# Designing a minibinder against intestinal fatty acid-binding protein from Ciona

This site poses a problem of mixed chemistry. A helix and a nearby loop of the target, intestinal fatty acid-binding protein from Ciona, expose nonpolar side chains right beside positively charged lysines. A binder has to cover the greasy surface while leaving those charges with water or a polar partner.

Target sequence: MAKAVAGNWTLDRSENYDDFLKAAGMNSIKRAMAVKLGGSLSIENVGGKLKVKSVNGPKTKEREMPIGADFDDEGPGGGSARGRWVEEGDTMVGTFKTEKGKTFVMKREIVGGQLVQTMDFDGVVCKRYFNKK

Starting binder, 69 residues: SISFKLSRKKMVIIAKIMKEKGASLEEIIDFFVEQNIQPGVSKEELREDLLKEMDKMVESDPELKKLMQ

Computed backbone of the complex, before any changes:
Amino acid sequence: MAKAVAGNWTLDRSENYDDFLKAAGMNSIKRAMAVKLGGSLSIENVGGKLKVKSVNGPKTKEREMPIGADFDDEGPGGGSARGRWVEEGDTMVGTFKTEKGKTFVMKREIVGGQLVQTMDFDGVVCKRYFNKK
Amino acid sequence: SISFKLSRKKMVIIAKIMKEKGASLEEIIDFFVEQNIQPGVSKEELREDLLKEMDKMVESDPELKKLMQ
């Protein structure tokens, strides 16, 4: 579960990412940077916490997050959000509410050797596919 | 001699995107300042170093040079 998604991952391709970012309120310049520059994901499970370093376009973010307990984080588009990570079978699922009351769901699972990240913001869904480094 | 958090390659790509979307040089440099600022670094010194780096980027990339005219 959390062990399965651990590792260093490099973005392979995305589906509907521009529309997802637009729905999250990202302006056209920032969306173009995010789409063109790609990304990477480093995930560790350390003592029941998730340590995640993500590179999305020009931005690098690193954080330690509890599993099964609520915490505050930055939502899509930059505002604050609150929610938690849980293990649902073989999938890591993060469910968050933004300050404006919108729902953001992120799922990470292994499919065919790739890490598949599904993101749903207010009903707009994208997928990002990562290869193991 | 100042080390930038973003590689020159990434900065060239970003500058092209921003210029294609109508950003001014000032806006591009301001964005780079935000991405590279850290404690103990003067914004004025960082800005001057980034302007020099932009000159190098423009000289080294014909597409960027054309966009910046």

At the outset, the binder's first helix supplies most of the interface, laying Lys10, Ile13, Ile14, Ile17, Met18 and Lys21 along the target helix that carries Ile29, Ala32, Met33, Lys36 and Leu37. Binder Leu6 meets target Pro58, and binder Phe31 meets target Met33 and Pro58.

All structures and binding changes here are computed predictions, not measurements. Each step makes one substitution in the template, meaning the best binder so far.

1. Is a colleague right that changing methionine 54 to leucine weakens binding? Prediction: No, binding is comparable. This position lies in the binder's third helix, where neither side chain makes lasting contact with the target. The template keeps Met54.

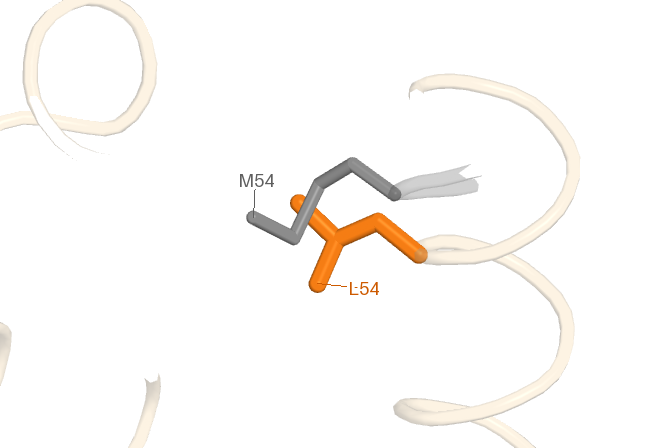
Methionine 54 to leucine, with the old side chain gray and the new one orange; target residues, blue in close-ups, are too distant to appear here. Each close-up shows one of several predicted models, with close polar atoms joined by dashes; the discussion ignores those that don't recur across predictions.

2. Should lysine 21 to leucine be a priority when choosing binders to make? Prediction: No, expected binding falls. Lys21, in the first helix, rests against target Ile29. Leucine might seem a natural partner for isoleucine, but the variant cannot be placed reliably on the target, so the cause is unclear. Lys21 stays.

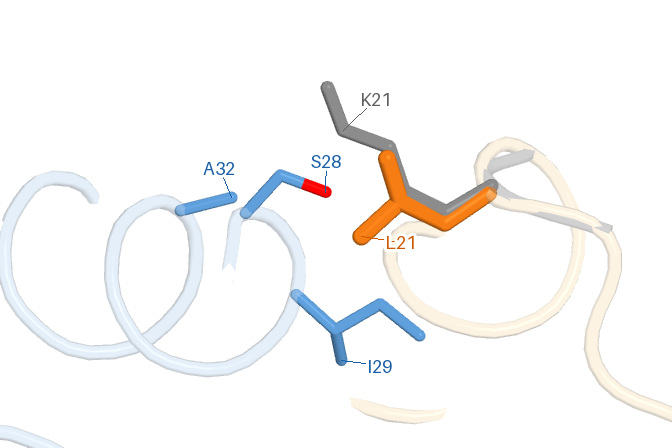
Lysine 21 to leucine, overlaid on the template's pose, with target Ser28, Ile29 and Ala32.

3. After changing glutamate 59 to aspartate, does the binder hold on as well as before? Prediction: Yes, about as well. Glu59 sits in the third helix without a stable target contact, and aspartate preserves its charge. The variant's placement is uncertain, however, and the template is unchanged.

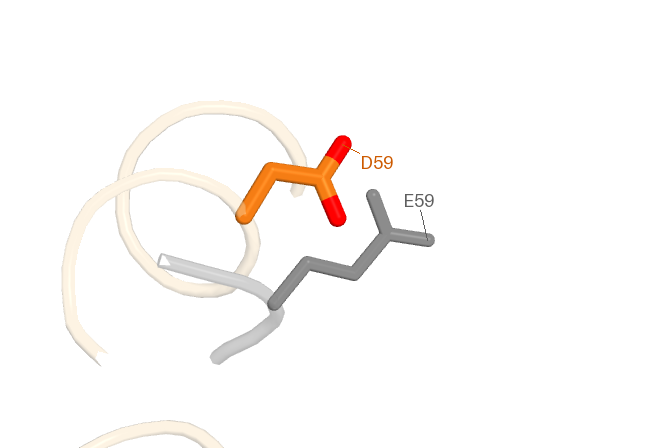
Glutamate 59 to aspartate, with no target residue near enough to draw.

4. Is there any binding benefit from changing isoleucine 13 to valine? Prediction: No benefit, no harm. Both side chains reach from the first helix to target Leu37, so the extra carbon of isoleucine appears dispensable. The template retains Ile13.

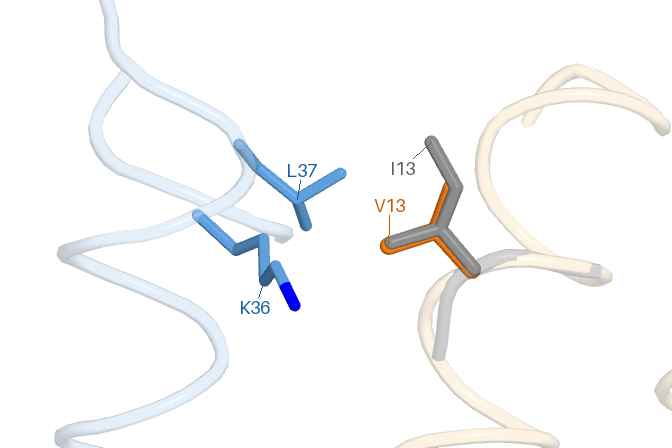
Isoleucine 13 to valine, beside target Lys36 and Leu37.

5. If we switch isoleucine 14 to threonine, does the binder hold on any differently? Prediction: Yes, it loses some hold. Ile14, in the first helix, lies against target Met33 and Leu37. The variant has no dependable pose, but a hydroxyl group probably suits these nonpolar neighbors poorly. Ile14 stays.

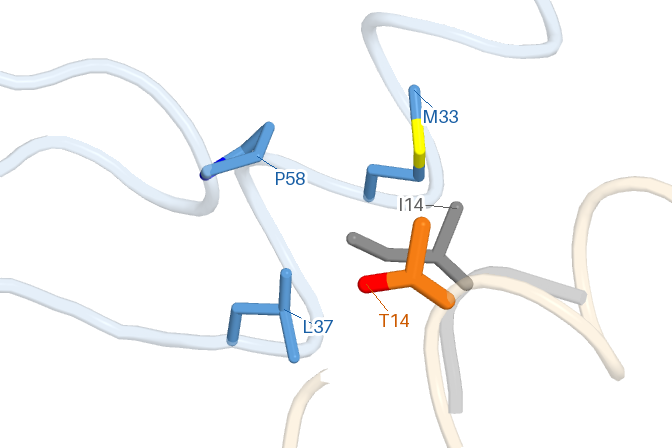
Isoleucine 14 to threonine, with target Met33, Leu37 and Pro58.

6. A colleague suspects that changing isoleucine 17 to valine gives poorer binding. Is that so? Prediction: Yes, modelled binding is weaker. Ile17 extends from the first helix to target Ala32, Met33 and Lys36. Losing a carbon may leave that space underfilled, although the variant's contacts are uncertain. The substitution is dropped.

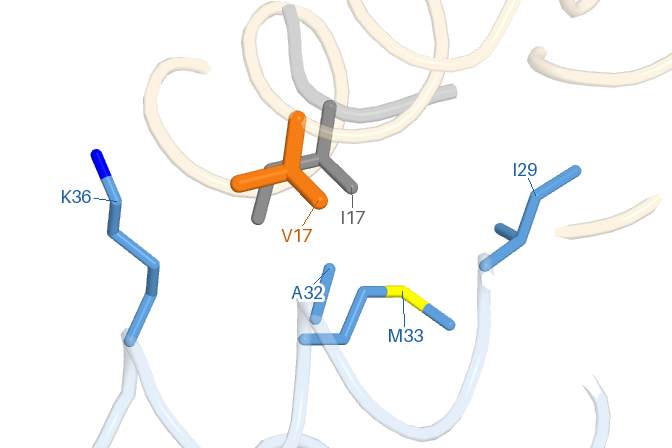
Isoleucine 17 to valine, with target Ile29, Ala32, Met33 and Lys36.

7. Does glutamine 35 to tyrosine deserve priority? Prediction: No, computed binding falls. Gln35, in the second helix, only grazes target Pro58. Aromatic rings often stack well on proline, but no trustworthy arrangement emerges for this variant, and the contacts do not explain the loss. Gln35 remains.

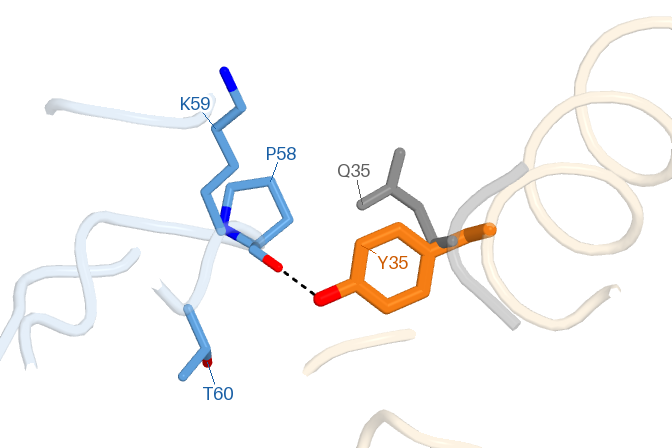
Glutamine 35 to tyrosine, near target Pro58, Lys59 and Thr60.

8. Does the binder keep its grip when we change isoleucine 13 to serine? Prediction: Yes, about equally well. Serine only brushes target Leu37, which isoleucine rests against. Elsewhere, binder Lys10 gains a hydrogen bond to the backbone of target Gly57, binder Ile17 reaches Leu37, and binder Glu20 forms a salt bridge with target Lys36. These gains may offset the lost packing. The template stays as it is.

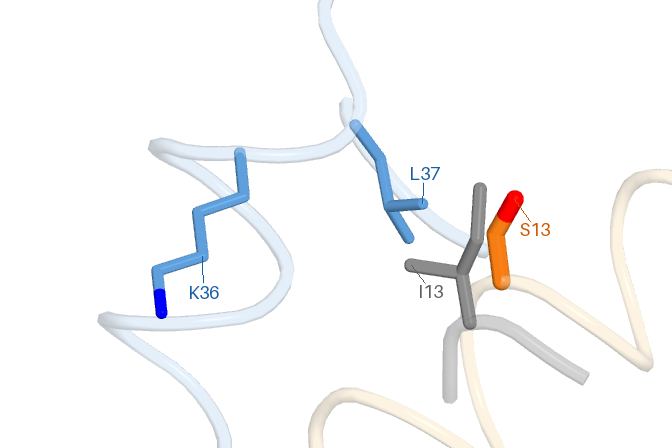
Isoleucine 13 to serine, beside target Lys36 and Leu37.

9. Is anything gained by changing lysine 21 to arginine? Prediction: Neither gain nor loss. Arginine is long and positive like the lysine that touches target Ile29, which may explain the similar result, though its own contacts cannot be assigned with confidence. It is not carried forward.

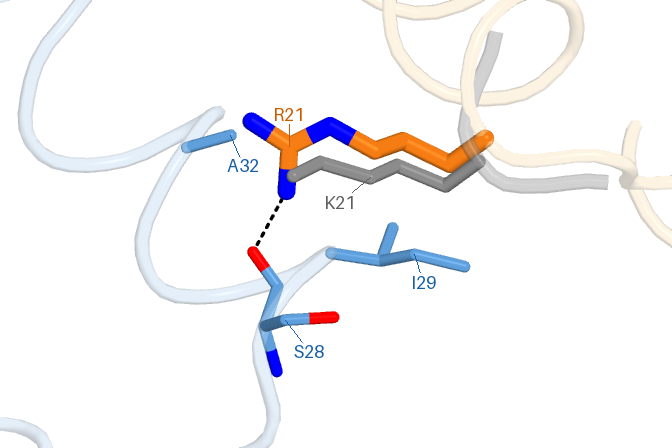
Lysine 21 to arginine, with target Ser28, Ile29 and Ala32.

10. Does switching isoleucine 13 to tryptophan alter the binder's hold? Prediction: Yes, the hold weakens. The spot beside target Leu37 accepts the smaller valine and serine, so the large ring system plausibly crowds it. With no reliable pose, that remains an inference. Ile13 stays.

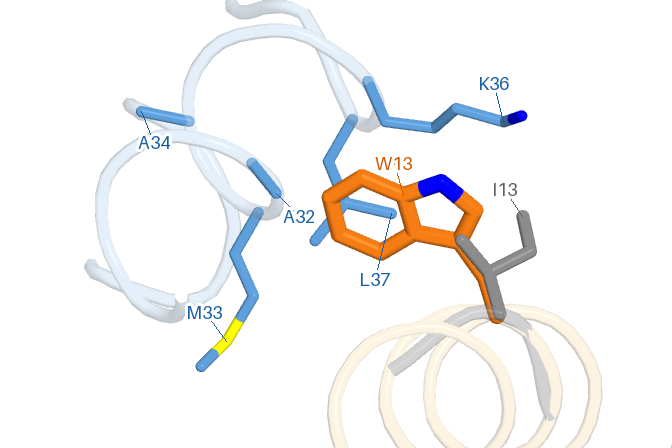
Isoleucine 13 to tryptophan, overlaid on the template's pose, with target residues including Met33, Lys36 and Leu37.

11. Is it true, as a colleague thinks, that changing isoleucine 17 to alanine impairs binding? Prediction: Yes, the model agrees. The variant's position is unresolved, but a lone methyl group probably cannot span target Ala32, Met33 and Lys36 as isoleucine does. This echoes the valine result, and Ile17 is retained.

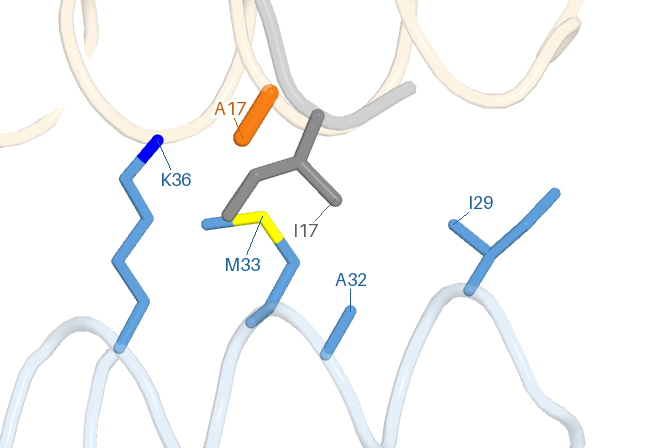
Isoleucine 17 to alanine, with target Ile29, Ala32, Met33 and Lys36.

12. Should we prioritize lysine 21 to glutamate? Prediction: Yes, expected binding rises. Where lysine leans on target Ile29, glutamate lies against target Ala32. Binder Met18 now covers Ile29, and binder Ile17 extends to target Leu37. A negative charge may suit this lysine-bearing surface, although Glu21 shows no salt bridge. Simply removing the positive charge seems insufficient, since leucine fares worse. Glu21 enters the template.

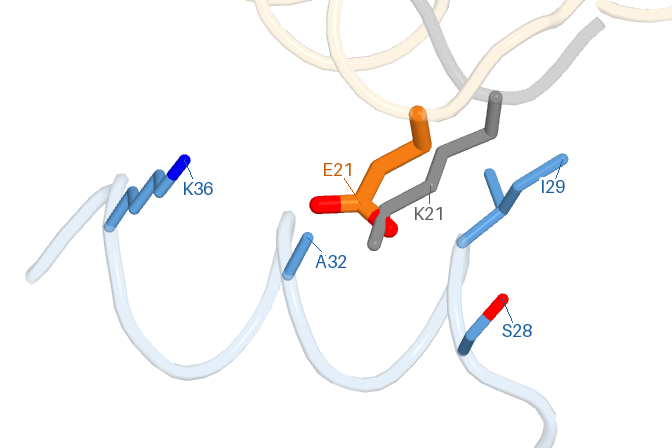
Lysine 21 to glutamate, with target Ser28, Ile29, Ala32 and Lys36.

13. Does the binder hold on as well after changing isoleucine 17 to methionine? Prediction: No, far less well. In this template, Ile17 touches target Ala32, Met33, Lys36 and Leu37. Methionine is also nonpolar, but its flexible, unbranched chain may not reproduce that fit, and the variant finds no convincing pose. Ile17 stays.

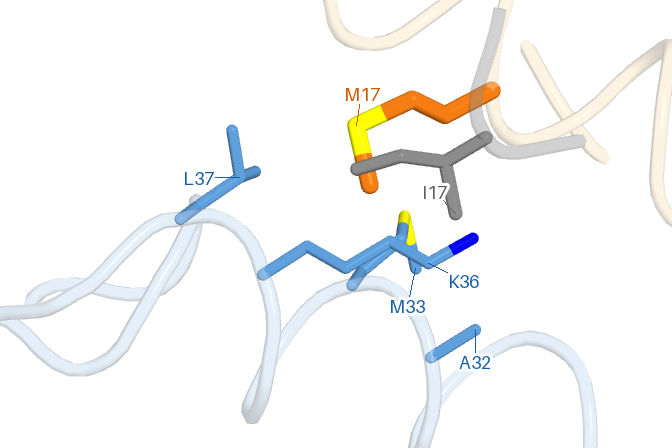
Isoleucine 17 to methionine, with target Ala32, Met33, Lys36 and Leu37.

14. Does binding benefit from changing isoleucine 17 to phenylalanine? Prediction: No, it is a major liability. The new contacts are uncertain, but a flat, bulky ring may fit poorly against the target helix. Smaller, unbranched and aromatic replacements all lose ground, suggesting that shape matters here as well as greasiness. The template keeps isoleucine.

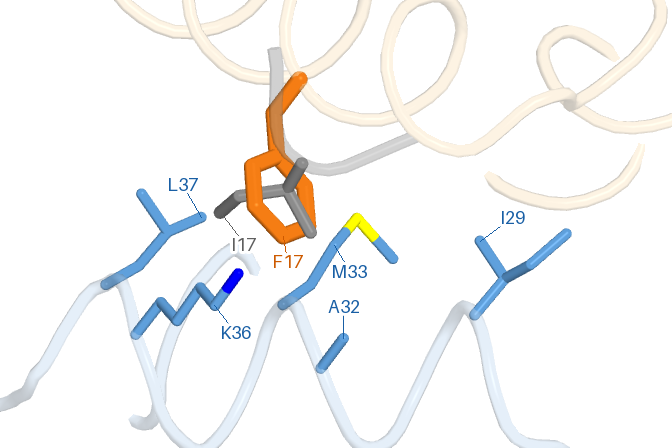
Isoleucine 17 to phenylalanine, with target Ile29, Ala32, Met33, Lys36 and Leu37.

15. If we change alanine 23 to phenylalanine, is the hold any different? Prediction: Yes, it is much weaker. Ala23, in the loop between the binder's first and second helices, makes glancing contact with target Ile29. A large ring might crowd that residue or distort the loop, but the modelled complex is too uncertain to tell. Ala23 remains.

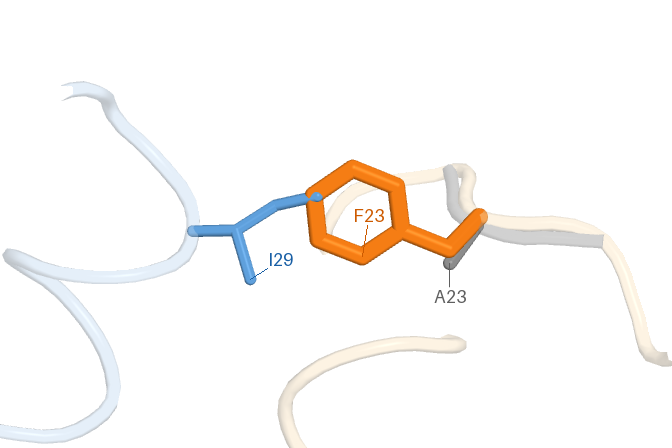
Alanine 23 to phenylalanine, overlaid on the template's pose, beside target Ile29.

16. A colleague expects poorer binding from changing alanine 23 to tyrosine. Does that hold up? Prediction: Yes, binding is far poorer. The light touch on target Ile29 again gives way to an unreliable pose. The ring fares badly with or without a hydroxyl, which points to bulk as the likely problem. The template is unchanged.

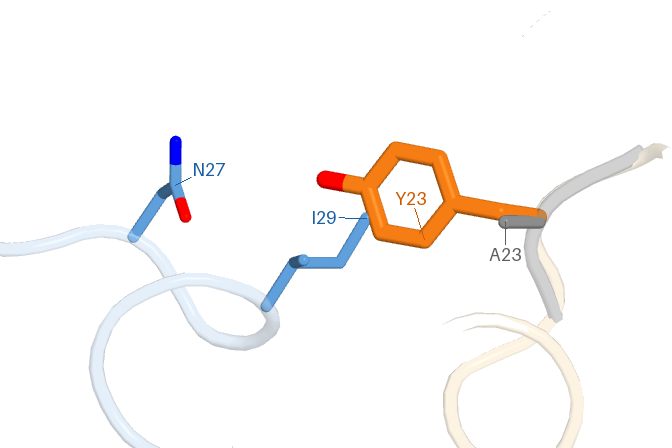
Alanine 23 to tyrosine, overlaid on the template's pose, with target Asn27 and Ile29.

17. Is phenylalanine 32 to tyrosine worth prioritizing? Prediction: Yes, computed binding rises sharply. Phe32, in the second helix, has no consistent target contact, whereas tyrosine meets target Met33, Leu37 and Pro58 as the binder shifts position. Binder Lys10 picks up contact with Leu37, binder Ile13 reaches target Lys36, and binder Glu21 hydrogen-bonds to target Ser28. Meanwhile, binder Ile17 leaves Leu37 and binder Met18 leaves target Ile29. The added hydroxyl shows no hydrogen bond to the target, so the gain may come from the overall reseating. Tyr32 joins Glu21 in the template.

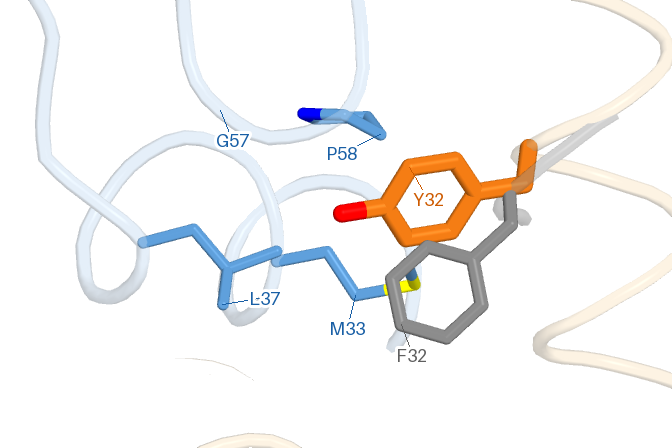
Phenylalanine 32 to tyrosine, with the old binder overlaid on the new pose, near target Met33, Leu37, Gly57 and Pro58.

18. After changing phenylalanine 31 to isoleucine, does the binder still hold on as well? Prediction: Yes, and even better. In the template, Phe31 reaches from the second helix to target Met26, Lys30, Met33 and Pro58. Isoleucine keeps Lys30 and Met33, gives up the others and adds target Ile29, while binder Tyr32 loses target Leu37. The compact, branched side chain may nest more comfortably against the target helix. Ile31 is carried forward.

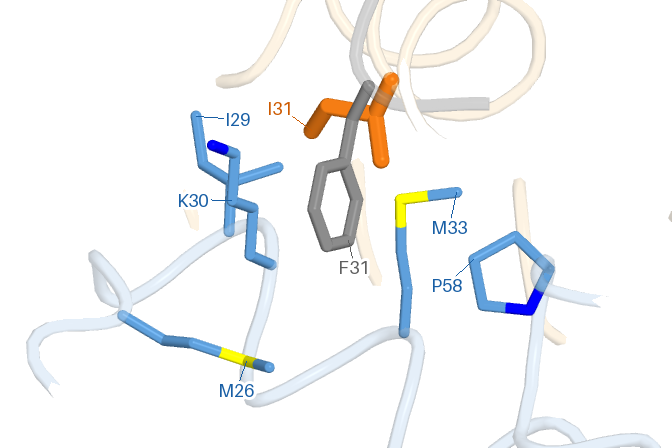
Phenylalanine 31 to isoleucine, with target Met26, Ile29, Lys30, Met33 and Pro58.

19. Is there any advantage in changing glutamate 20 to proline? Prediction: None, it is a severe liability. Glu20, in the first helix, forms a salt bridge with target Lys36, while proline makes no sustained target contact. Proline also lacks the backbone NH used in helical hydrogen bonds, so both the lost charge pair and a disturbed helix may contribute. Glu20 stays.

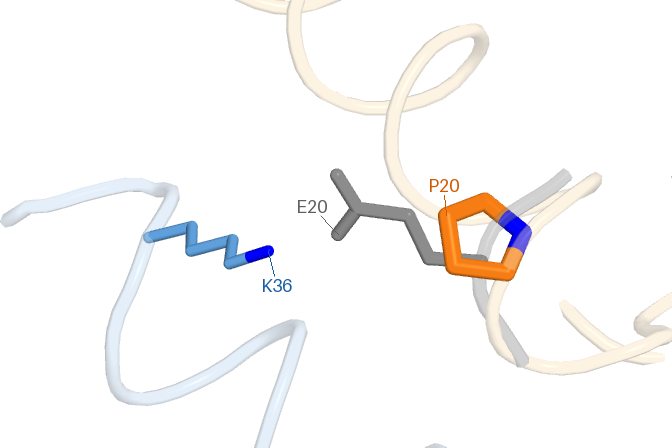
Glutamate 20 to proline, beside target Lys36.

The best design overall combines lysine 21 to glutamate, phenylalanine 31 to isoleucine and phenylalanine 32 to tyrosine. It is predicted to bind far better than the starting binder, and its interface is modelled with confidence.

Final sequence: SISFKLSRKKMVIIAKIMKEEGASLEEIIDIYVEQNIQPGVSKEELREDLLKEMDKMVESDPELKKLMQ

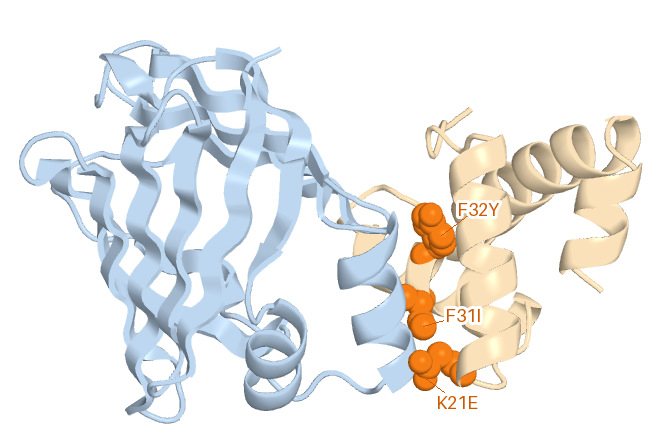
The whole final complex, with the target pale blue, the binder pale orange and the side chains that differ from the start as orange spheres.

What does this target want from a binder? The predictions favor a closely fitted nonpolar center around target Met33, built from binder Ile17, Ile28, Ile31 and Tyr32. Isoleucine is preferred over every alternative tried at 17 and over phenylalanine at 31, while tyrosine at 32 also covers target Pro58. Binder Lys10 and Ile13 cover target Leu37, and the small Ala23 sits against target Ile29.

Around that center, the predictions favor polar partners. Binder Glu20 and Glu34 pair with target Lys36 and Lys30, respectively, and binder Glu21 hydrogen-bonds to target Ser28. Binder Gln35 lies against target Lys59, and binder Asn36 hydrogen-bonds to the backbone of target Pro58 and Thr60. The roles of binder positions 10, 28, 34 and 36 rest on modelled contacts alone.

The predictions argue against aromatic bulk at binder position 23, proline at 20, threonine at 14, leucine at 21 and tyrosine at 35. Position 13 tolerates smaller side chains in the starting design, but tryptophan is disfavored. Overall, they favor nonpolar side chains of the proper shape, bordered by acidic ones, over simply adding greasy bulk.